Researcher: The target is a bacterial anti-sigma factor antagonist: MQTLLIRPRKTQLETTAILQPQGSLTNNSVTWFIHQVNAAVMSEKHFSVVIDMNQVDSIDSAGLMAIVNAMKLAQRANKRFCLCSVPRSVSMILELTQLDGVLEIFESISELDSIFEIAA
The starting antibody Fv, numbered sequentially along each chain, is: VH: DVQLQQSGAELVRPGASVKLSCKASGYFAELLDRHWVKQTPVHGLEWIGAIDMFTGKTAYSQKFKGKATKTADKSSSTAYMELRSLTSEDSAVYYCTIYYRSSRSLAYWGQGTLVTVSS VL: DIVMTQSPKSMSMSVGERVTLSCKASENVNKYLSWYQQKPEQSPKLLIYGASKRHTGVPDRFTGSGSATDFTLTLSSVQAEDLADYYCGQGGSYPITFGAGTKLELK

Modelled complex:
Amino acid sequence: MQTLLIRPRKTQLETTAILQPQGSLTNNSVTWFIHQVNAAVMSEKHFSVVIDMNQVDSIDSAGLMAIVNAMKLAQRANKRFCLCSVPRSVSMILELTQLDGVLEIFESISELDSIFEIAA
Amino acid sequence: DVQLQQSGAELVRPGASVKLSCKASGYFAELLDRHWVKQTPVHGLEWIGAIDMFTGKTAYSQKFKGKATKTADKSSSTAYMELRSLTSEDSAVYYCTIYYRSSRSLAYWGQGTLVTVSS
Amino acid sequence: DIVMTQSPKSMSMSVGERVTLSCKASENVNKYLSWYQQKPEQSPKLLIYGASKRHTGVPDRFTGSGSATDFTLTLSSVQAEDLADYYCGQGGSYPITFGAGTKLELK
Repeated sequence: MQTLLIRPRKTQLETTAILQPQGSLTNNSVTWFIHQVNAAVMSEKHFSVVIDMNQVDSIDSAGLMAIVNAMKLAQRANKRFCLCSVPRSVSMILELTQLDGVLEIFESISELDSIFEIAA
Repeated sequence: DVQLQQSGAELVRPGASVKLSCKASGYFAELLDRHWVKQTPVHGLEWIGAIDMFTGKTAYSQKFKGKATKTADKSSSTAYMELRSLTSEDSAVYYCTIYYRSSRSLAYWGQGTLVTVSS
Repeated sequence: DIVMTQSPKSMSMSVGERVTLSCKASENVNKYLSWYQQKPEQSPKLLIYGASKRHTGVPDRFTGSGSATDFTLTLSSVQAEDLADYYCGQGGSYPITFGAGTKLELK
């Protein structure tokens, strides 16, 4: 058994789509995000999708459902879907809704190089 | 807020099969991964495997391949594990647990189901 | 499979004493190390995740530390209700594996 299971290859970032929404992920602002994330999940150029939440300052039920639906789409496409850099205001909402149990989350984008593993 | 309810104790004969259940309640409970853990005095805690409740994809510890089969009923947020060809080695407490992908930990545990295999 | 080795196997303590439990992994598990408490006749409960983060409702006297392969759980002042078996487990890769446990008893 090789250690490839716990060490990402250097090219993993090259096959990862990274999306950085800014501001609010709410009913009035989420449509562009939905379009972009669905395109990234369905693209044959990427094996994983990461949403960098560093610049998201608020989220409502529409934003939460957009993220959940993107995760479901990625799972059906056999692709990894992760969040990173989730601000405390957003992480509190994820905890209240149990989505912190459902969503794979990293503290920062720099962890992607060292933590990618073969999904079961 | 996540609650797990496992099925009741089982007393069974060698060679039989048993199907254990684990129902989760709470927000998005139908999307939370179910993991199963066996506990015996001899071997301690042993991870059996996992099931993705949304996709139905499974993973098994090598030791339990062929012994355990996991299925899911997404609409009722209930995971099932069938143990077949029971022997005395299968007598144990079987826990259903919730794996949290953010913490990568078994965050919630059911009450356990005692399975006793006796001749 | 990643082997988790716990020490000591058991420990007798008086209320108020400081306790340190050790957990060593055979391979780097990053921070994906958890501590579980199991009281008699009960199921395990998560105490610590991510090596050092307390699960909801866990008292401040429980402190986790370490990374990569060497981890500790410290109780700053043992209480009577802390009598239990303590298990470490890694959850970063399959198969998820556990240590053999440390039994904490009162004198």

Modeller: All structures here are computed, so every effect on binding is a prediction rather than a measurement.

Researcher: What happens with heavy-chain S102→H/R104→I in CDR-H3?

Modeller: Predicted affinity falls. S102 hydrogen-bonds to the backbone of target D100 and L103, while R104 forms a salt bridge with target E104 and bonds to the backbone of I105. Histidine only rests against D100, isoleucine grazes target R7, and the pose moves. Losing that polar network probably hurts, though neither swap is isolated.

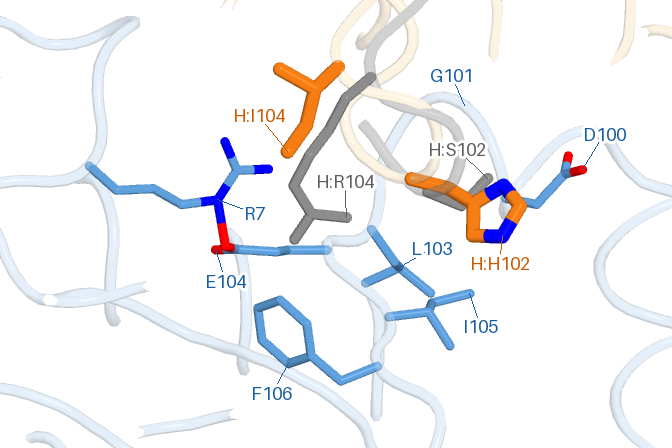
Heavy-chain S102→H/R104→I near target D100, L103 and E104, with old side chains gray, new ones orange and target residues blue. Dashes in these pictures mark polar contacts in a single prediction; a bond that most other predictions lack is treated as absent in the text.

Researcher: And heavy-chain F28→L/R104→S?

Modeller: This mutant is far less likely to bind, by the model, and has no reliable placement. In the current lead, F28 of CDR-H1 lies against target M65, T97 and L99. Leucine offers less surface there, and serine cannot replace R104's salt bridge, so either could be responsible.

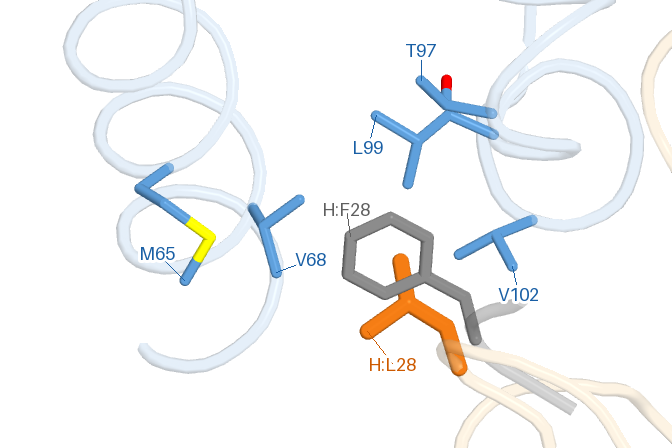
Heavy-chain F28→L with target M65, T97 and L99.

Researcher: What about heavy-chain Y100→N/R101→G with light-chain Y32→F?

Modeller: Predicted affinity falls sharply, and the docking becomes uncertain. Heavy-chain Y100 normally hydrogen-bonds to target Q98 and covers D100 and G101, while R101 lies along target V102 and E104. Light-chain Y32 only brushes the target, so shrinking the two CDR-H3 side chains is the likelier cause.

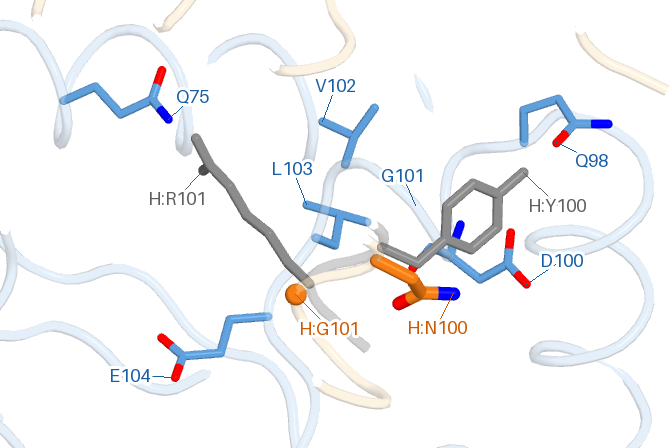
Heavy-chain Y100→N/R101→G, overlaid on the earlier pose, near target Q98, G101 and E104.

Researcher: Heavy-chain Y100→Q alone?

Modeller: It is predicted to be deleterious. Glutamine hydrogen-bonds to target D100 instead of Q98 and still touches G101, but heavy-chain S102 loses its backbone bond to target L103. A flexible amide may support this loop less well than a flat ring.

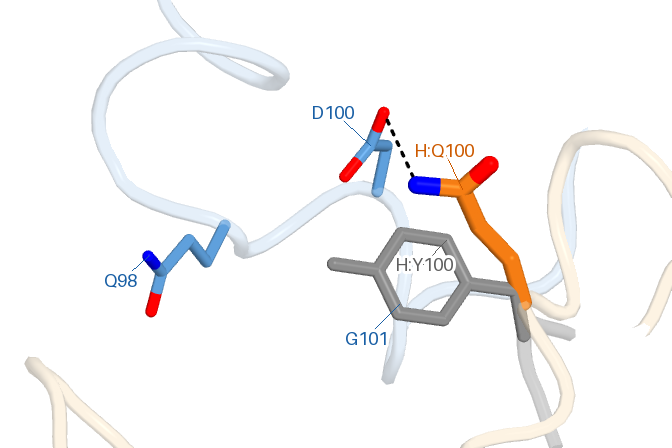
Heavy-chain Y100→Q with target Q98, D100 and G101.

Researcher: How does heavy-chain Y27→R in CDR-H1 do?

Modeller: The swap is predicted to be neutral. Tyrosine's packing against target T97 and Q98 gives way to a backbone hydrogen bond with Q98. Heavy-chain V2 and Y100 also let go of Q98, and F28 of T97, suggesting that this edge tolerates rearrangement. The current lead stays.

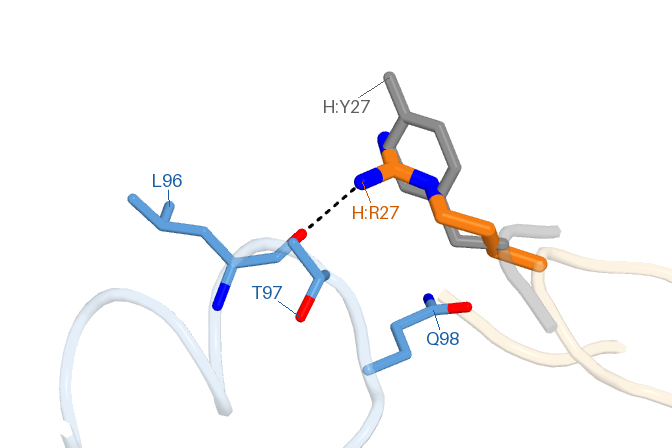
Heavy-chain Y27→R with target T97 and Q98.

Researcher: Heavy-chain L31→K with light-chain Y94→S?

Modeller: Predicted affinity drops steeply, with no dependable pose. L31 in CDR-H1 sits against target K72 and V102, where lysine would bring positive charge beside another lysine and a hydrophobic group. That could explain it, although the CDR-L3 swap also removes a faint contact with target L5.

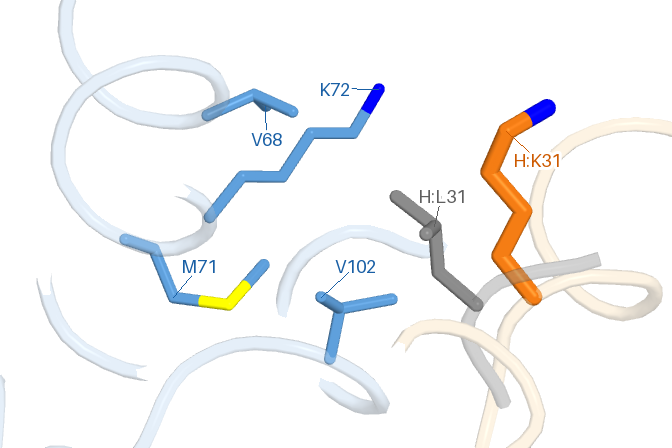
Heavy-chain L31→K, overlaid on the earlier pose, near target K72 and V102.

Researcher: Heavy-chain L32→M with light-chain N30→Y?

Modeller: Predicted affinity rises, making this mutant the current lead. In CDR-H1, leucine touches target G101 and V102, whereas the more flexible methionine spans Q98 and G101. In CDR-L1, tyrosine reaches target I115, where asparagine had no lasting contact. The new packing may outweigh a lost backbone bond between heavy-chain R101 and target G101, but the credit cannot be divided.

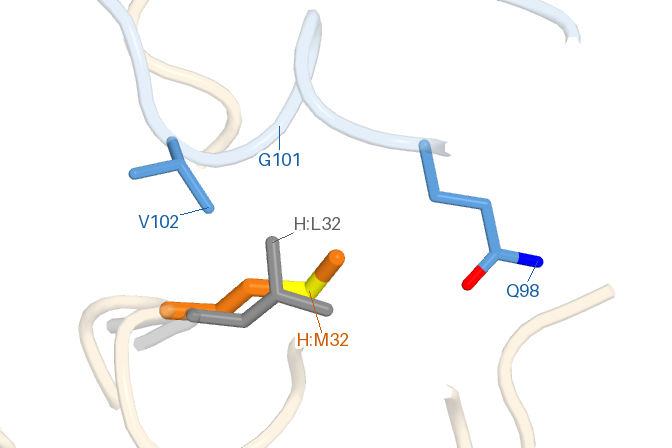
Heavy-chain L32→M with target Q98, G101 and V102.

Researcher: Next, heavy-chain T55→I/S103→R with light-chain G92→F?

Modeller: Together they are predicted to be beneficial, and all three carry forward. Isoleucine in CDR-H2 keeps threonine's contact with target Q75. Arginine forms a salt bridge with target D100, which serine did not engage, and heavy-chain R101 regains its backbone bond. Light-chain position 92 makes no consistent contact before or after. The added charge pair is a plausible but unproven cause.

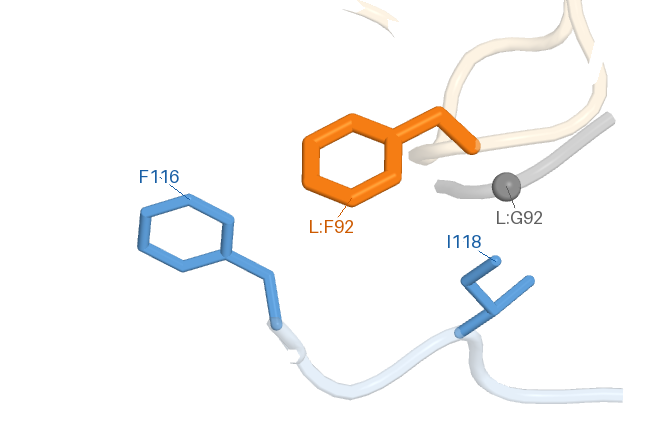
Light-chain G92→F with target F116 and I118.

Researcher: What does heavy-chain S102→K do?

Modeller: By the model, it is less likely to bind than the current lead. Lysine gains a salt bridge with target E95 and keeps the backbone-to-backbone bonds, but loses serine's additional bond to the backbone of target D100. Histidine lost that too, suggesting that a small hydroxyl suits this spot.

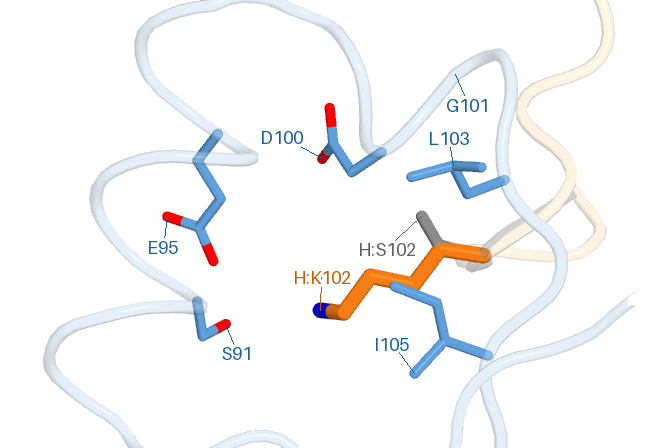
Heavy-chain S102→K with target E95, D100 and L103.

Researcher: Heavy-chain L31→Q/Y100→F with light-chain Y94→H?

Modeller: This combination is predicted to be strongly deleterious. Glutamine loses target V102 and scarcely reaches K72, while phenylalanine keeps tyrosine's packing and light-chain position 94 stays out of steady contact. The pose shifts, and heavy-chain K57 loses its hydrogen bond to target N78. As with lysine, a polar replacement for heavy-chain L31 is a suspect.

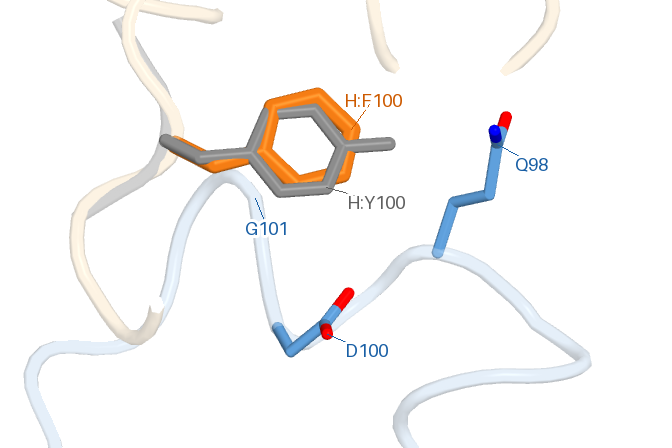
Heavy-chain Y100→F with target Q98, D100 and G101.

Researcher: And heavy-chain Y99→K/R101→G with light-chain Y94→V?

Modeller: A large fall in predicted affinity follows. Glycine keeps the backbone bond to target G101 but gives up arginine's contacts with V102 and E104. Lysine, like the tyrosine it replaces, only skims the target, and valine picks up target F116. The antibody shifts, breaking heavy-chain R103's salt bridge. Both mutants lacking heavy-chain R101 fare badly, though each carries other swaps.

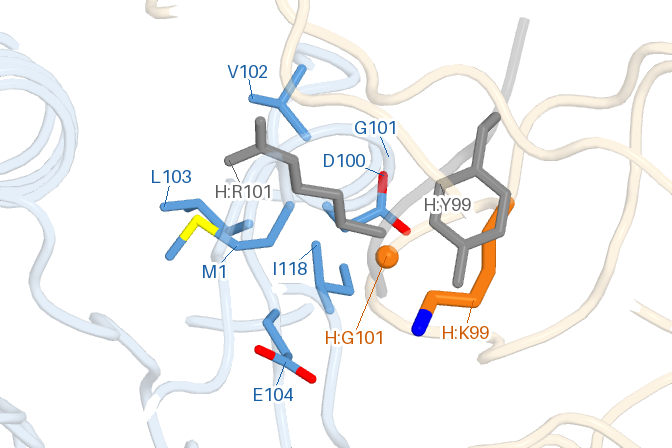
Heavy-chain Y99→K/R101→G with target G101, V102 and E104.

Researcher: Heavy-chain Y100→F by itself?

Modeller: Predicted affinity is about level, so the current lead keeps tyrosine. Either ring covers target D100 and G101, and the backbones of heavy-chain D1, V2 and Y27 gain bonds to target Q98. The ring seems to matter more than its hydroxyl, which points to the other swaps in the earlier mutant containing this one.

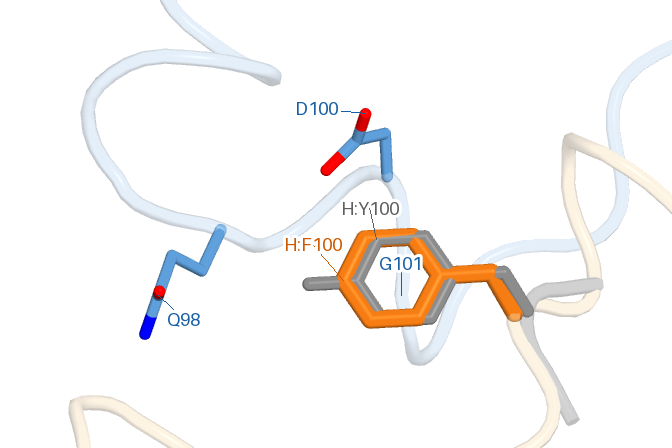
Heavy-chain Y100→F beside target Q98, D100 and G101.

Researcher: Heavy-chain Y100→N/R103→K/R104→W?

Modeller: The model makes binding much less likely. Asparagine hardly reaches target D100 and G101, and lysine fails to keep arginine's salt bridge with D100 despite sharing its charge. Tryptophan lies against target I105 and F106 but cannot pair with E104. Its bulk apparently does not make up for losing the ring at 100 and both bridges.

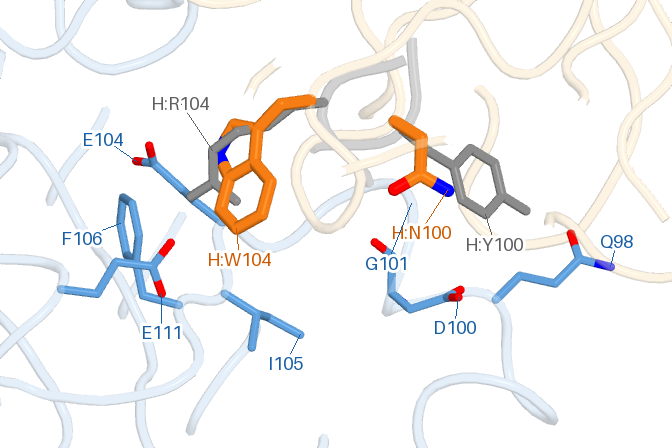
Heavy-chain Y100→N/R104→W with target D100, E104 and F106.

Researcher: Heavy-chain M32→N with light-chain Y30→N/F92→G?

Modeller: These are predicted to be deleterious. Asparagine only brushes target G101, where methionine packed. The light-chain swaps restore the starting residues, with position 30 marginally in contact either way and 92 making no regular contact. Lost methionine packing may contribute, but the contacts say little about the light chain's share.

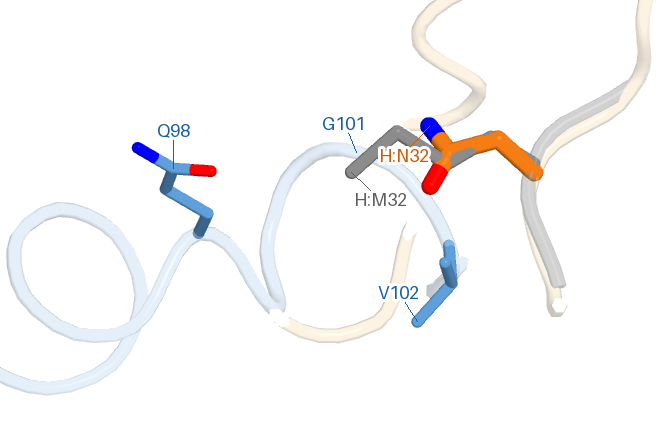
Heavy-chain M32→N with target Q98, G101 and V102.

Researcher: What about heavy-chain A29→M?

Modeller: Predicted affinity rises, and this becomes the current lead. Neither alanine nor methionine holds a contact with the target, so contacts do not explain the gain. An effect on the shape of CDR-H1 is only a guess.

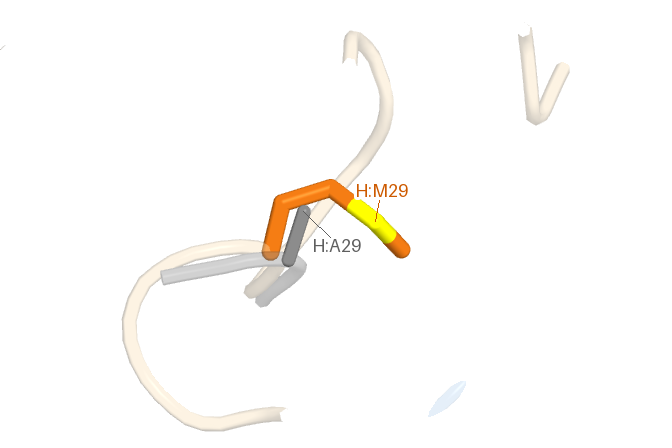
Heavy-chain A29→M, with no target residue close enough to draw.

Researcher: Heavy-chain I51→V with light-chain S93→V?

Modeller: The pair is predicted to be neutral and is not kept. Neither original residue, in CDR-H2 or CDR-L3, engages the target steadily, and the only addition is a glancing touch from heavy-chain V51 to target M1.

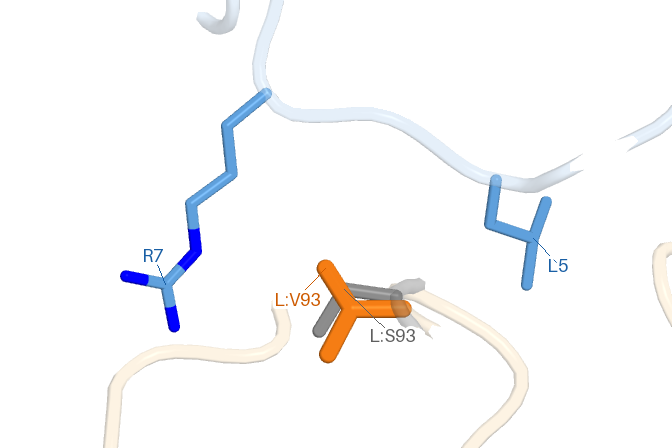
Light-chain S93→V with target L5 and R7.

Researcher: Which design comes out best overall?

Modeller: It carries heavy-chain A29→M/L32→M/T55→I/S103→R and light-chain N30→Y/G92→F. It has a confidently modelled interface and is predicted to bind far better than the start: VH: DVQLQQSGAELVRPGASVKLSCKASGYFMELMDRHWVKQTPVHGLEWIGAIDMFIGKTAYSQKFKGKATKTADKSSSTAYMELRSLTSEDSAVYYCTIYYRSRRSLAYWGQGTLVTVSS VL: DIVMTQSPKSMSMSVGERVTLSCKASENVYKYLSWYQQKPEQSPKLLIYGASKRHTGVPDRFTGSGSATDFTLTLSSVQAEDLADYYCGQGFSYPITFGAGTKLELK

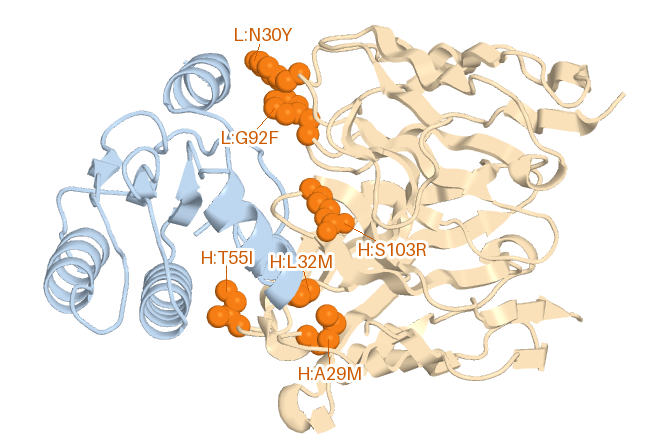
The final complex, target pale blue and binder pale orange, with side chains that differ from the start as orange spheres.

Researcher: What does this target want from a binder?

Modeller: The predictions favor a CDR-H3 running along target D100 to F106, held by backbone hydrogen bonds. On the heavy chain, that means an aromatic ring at 100, arginine at 101, a small serine at 102, and arginines at 103 and 104 pairing with target D100 and E104.

Around that loop, they favor hydrophobic heavy-chain F28, L31 and M32 against target L99, K72 and V102, with M29 helping for unclear reasons. Heavy-chain F54 and I55 cover target Q75, while D52 and K57 hydrogen-bond to target Q75 and N78. In the final model, light-chain aromatics at 30, 32 and 92 gather around target I115, and light-chain K53 pairs with target E107.

They disfavor polar replacements at heavy-chain 31, 32 or 100, larger residues at 102, and removing the CDR-H3 arginines, although much of that evidence comes from combined swaps. A new salt bridge is not enough in itself, especially when it costs an existing hydrogen bond.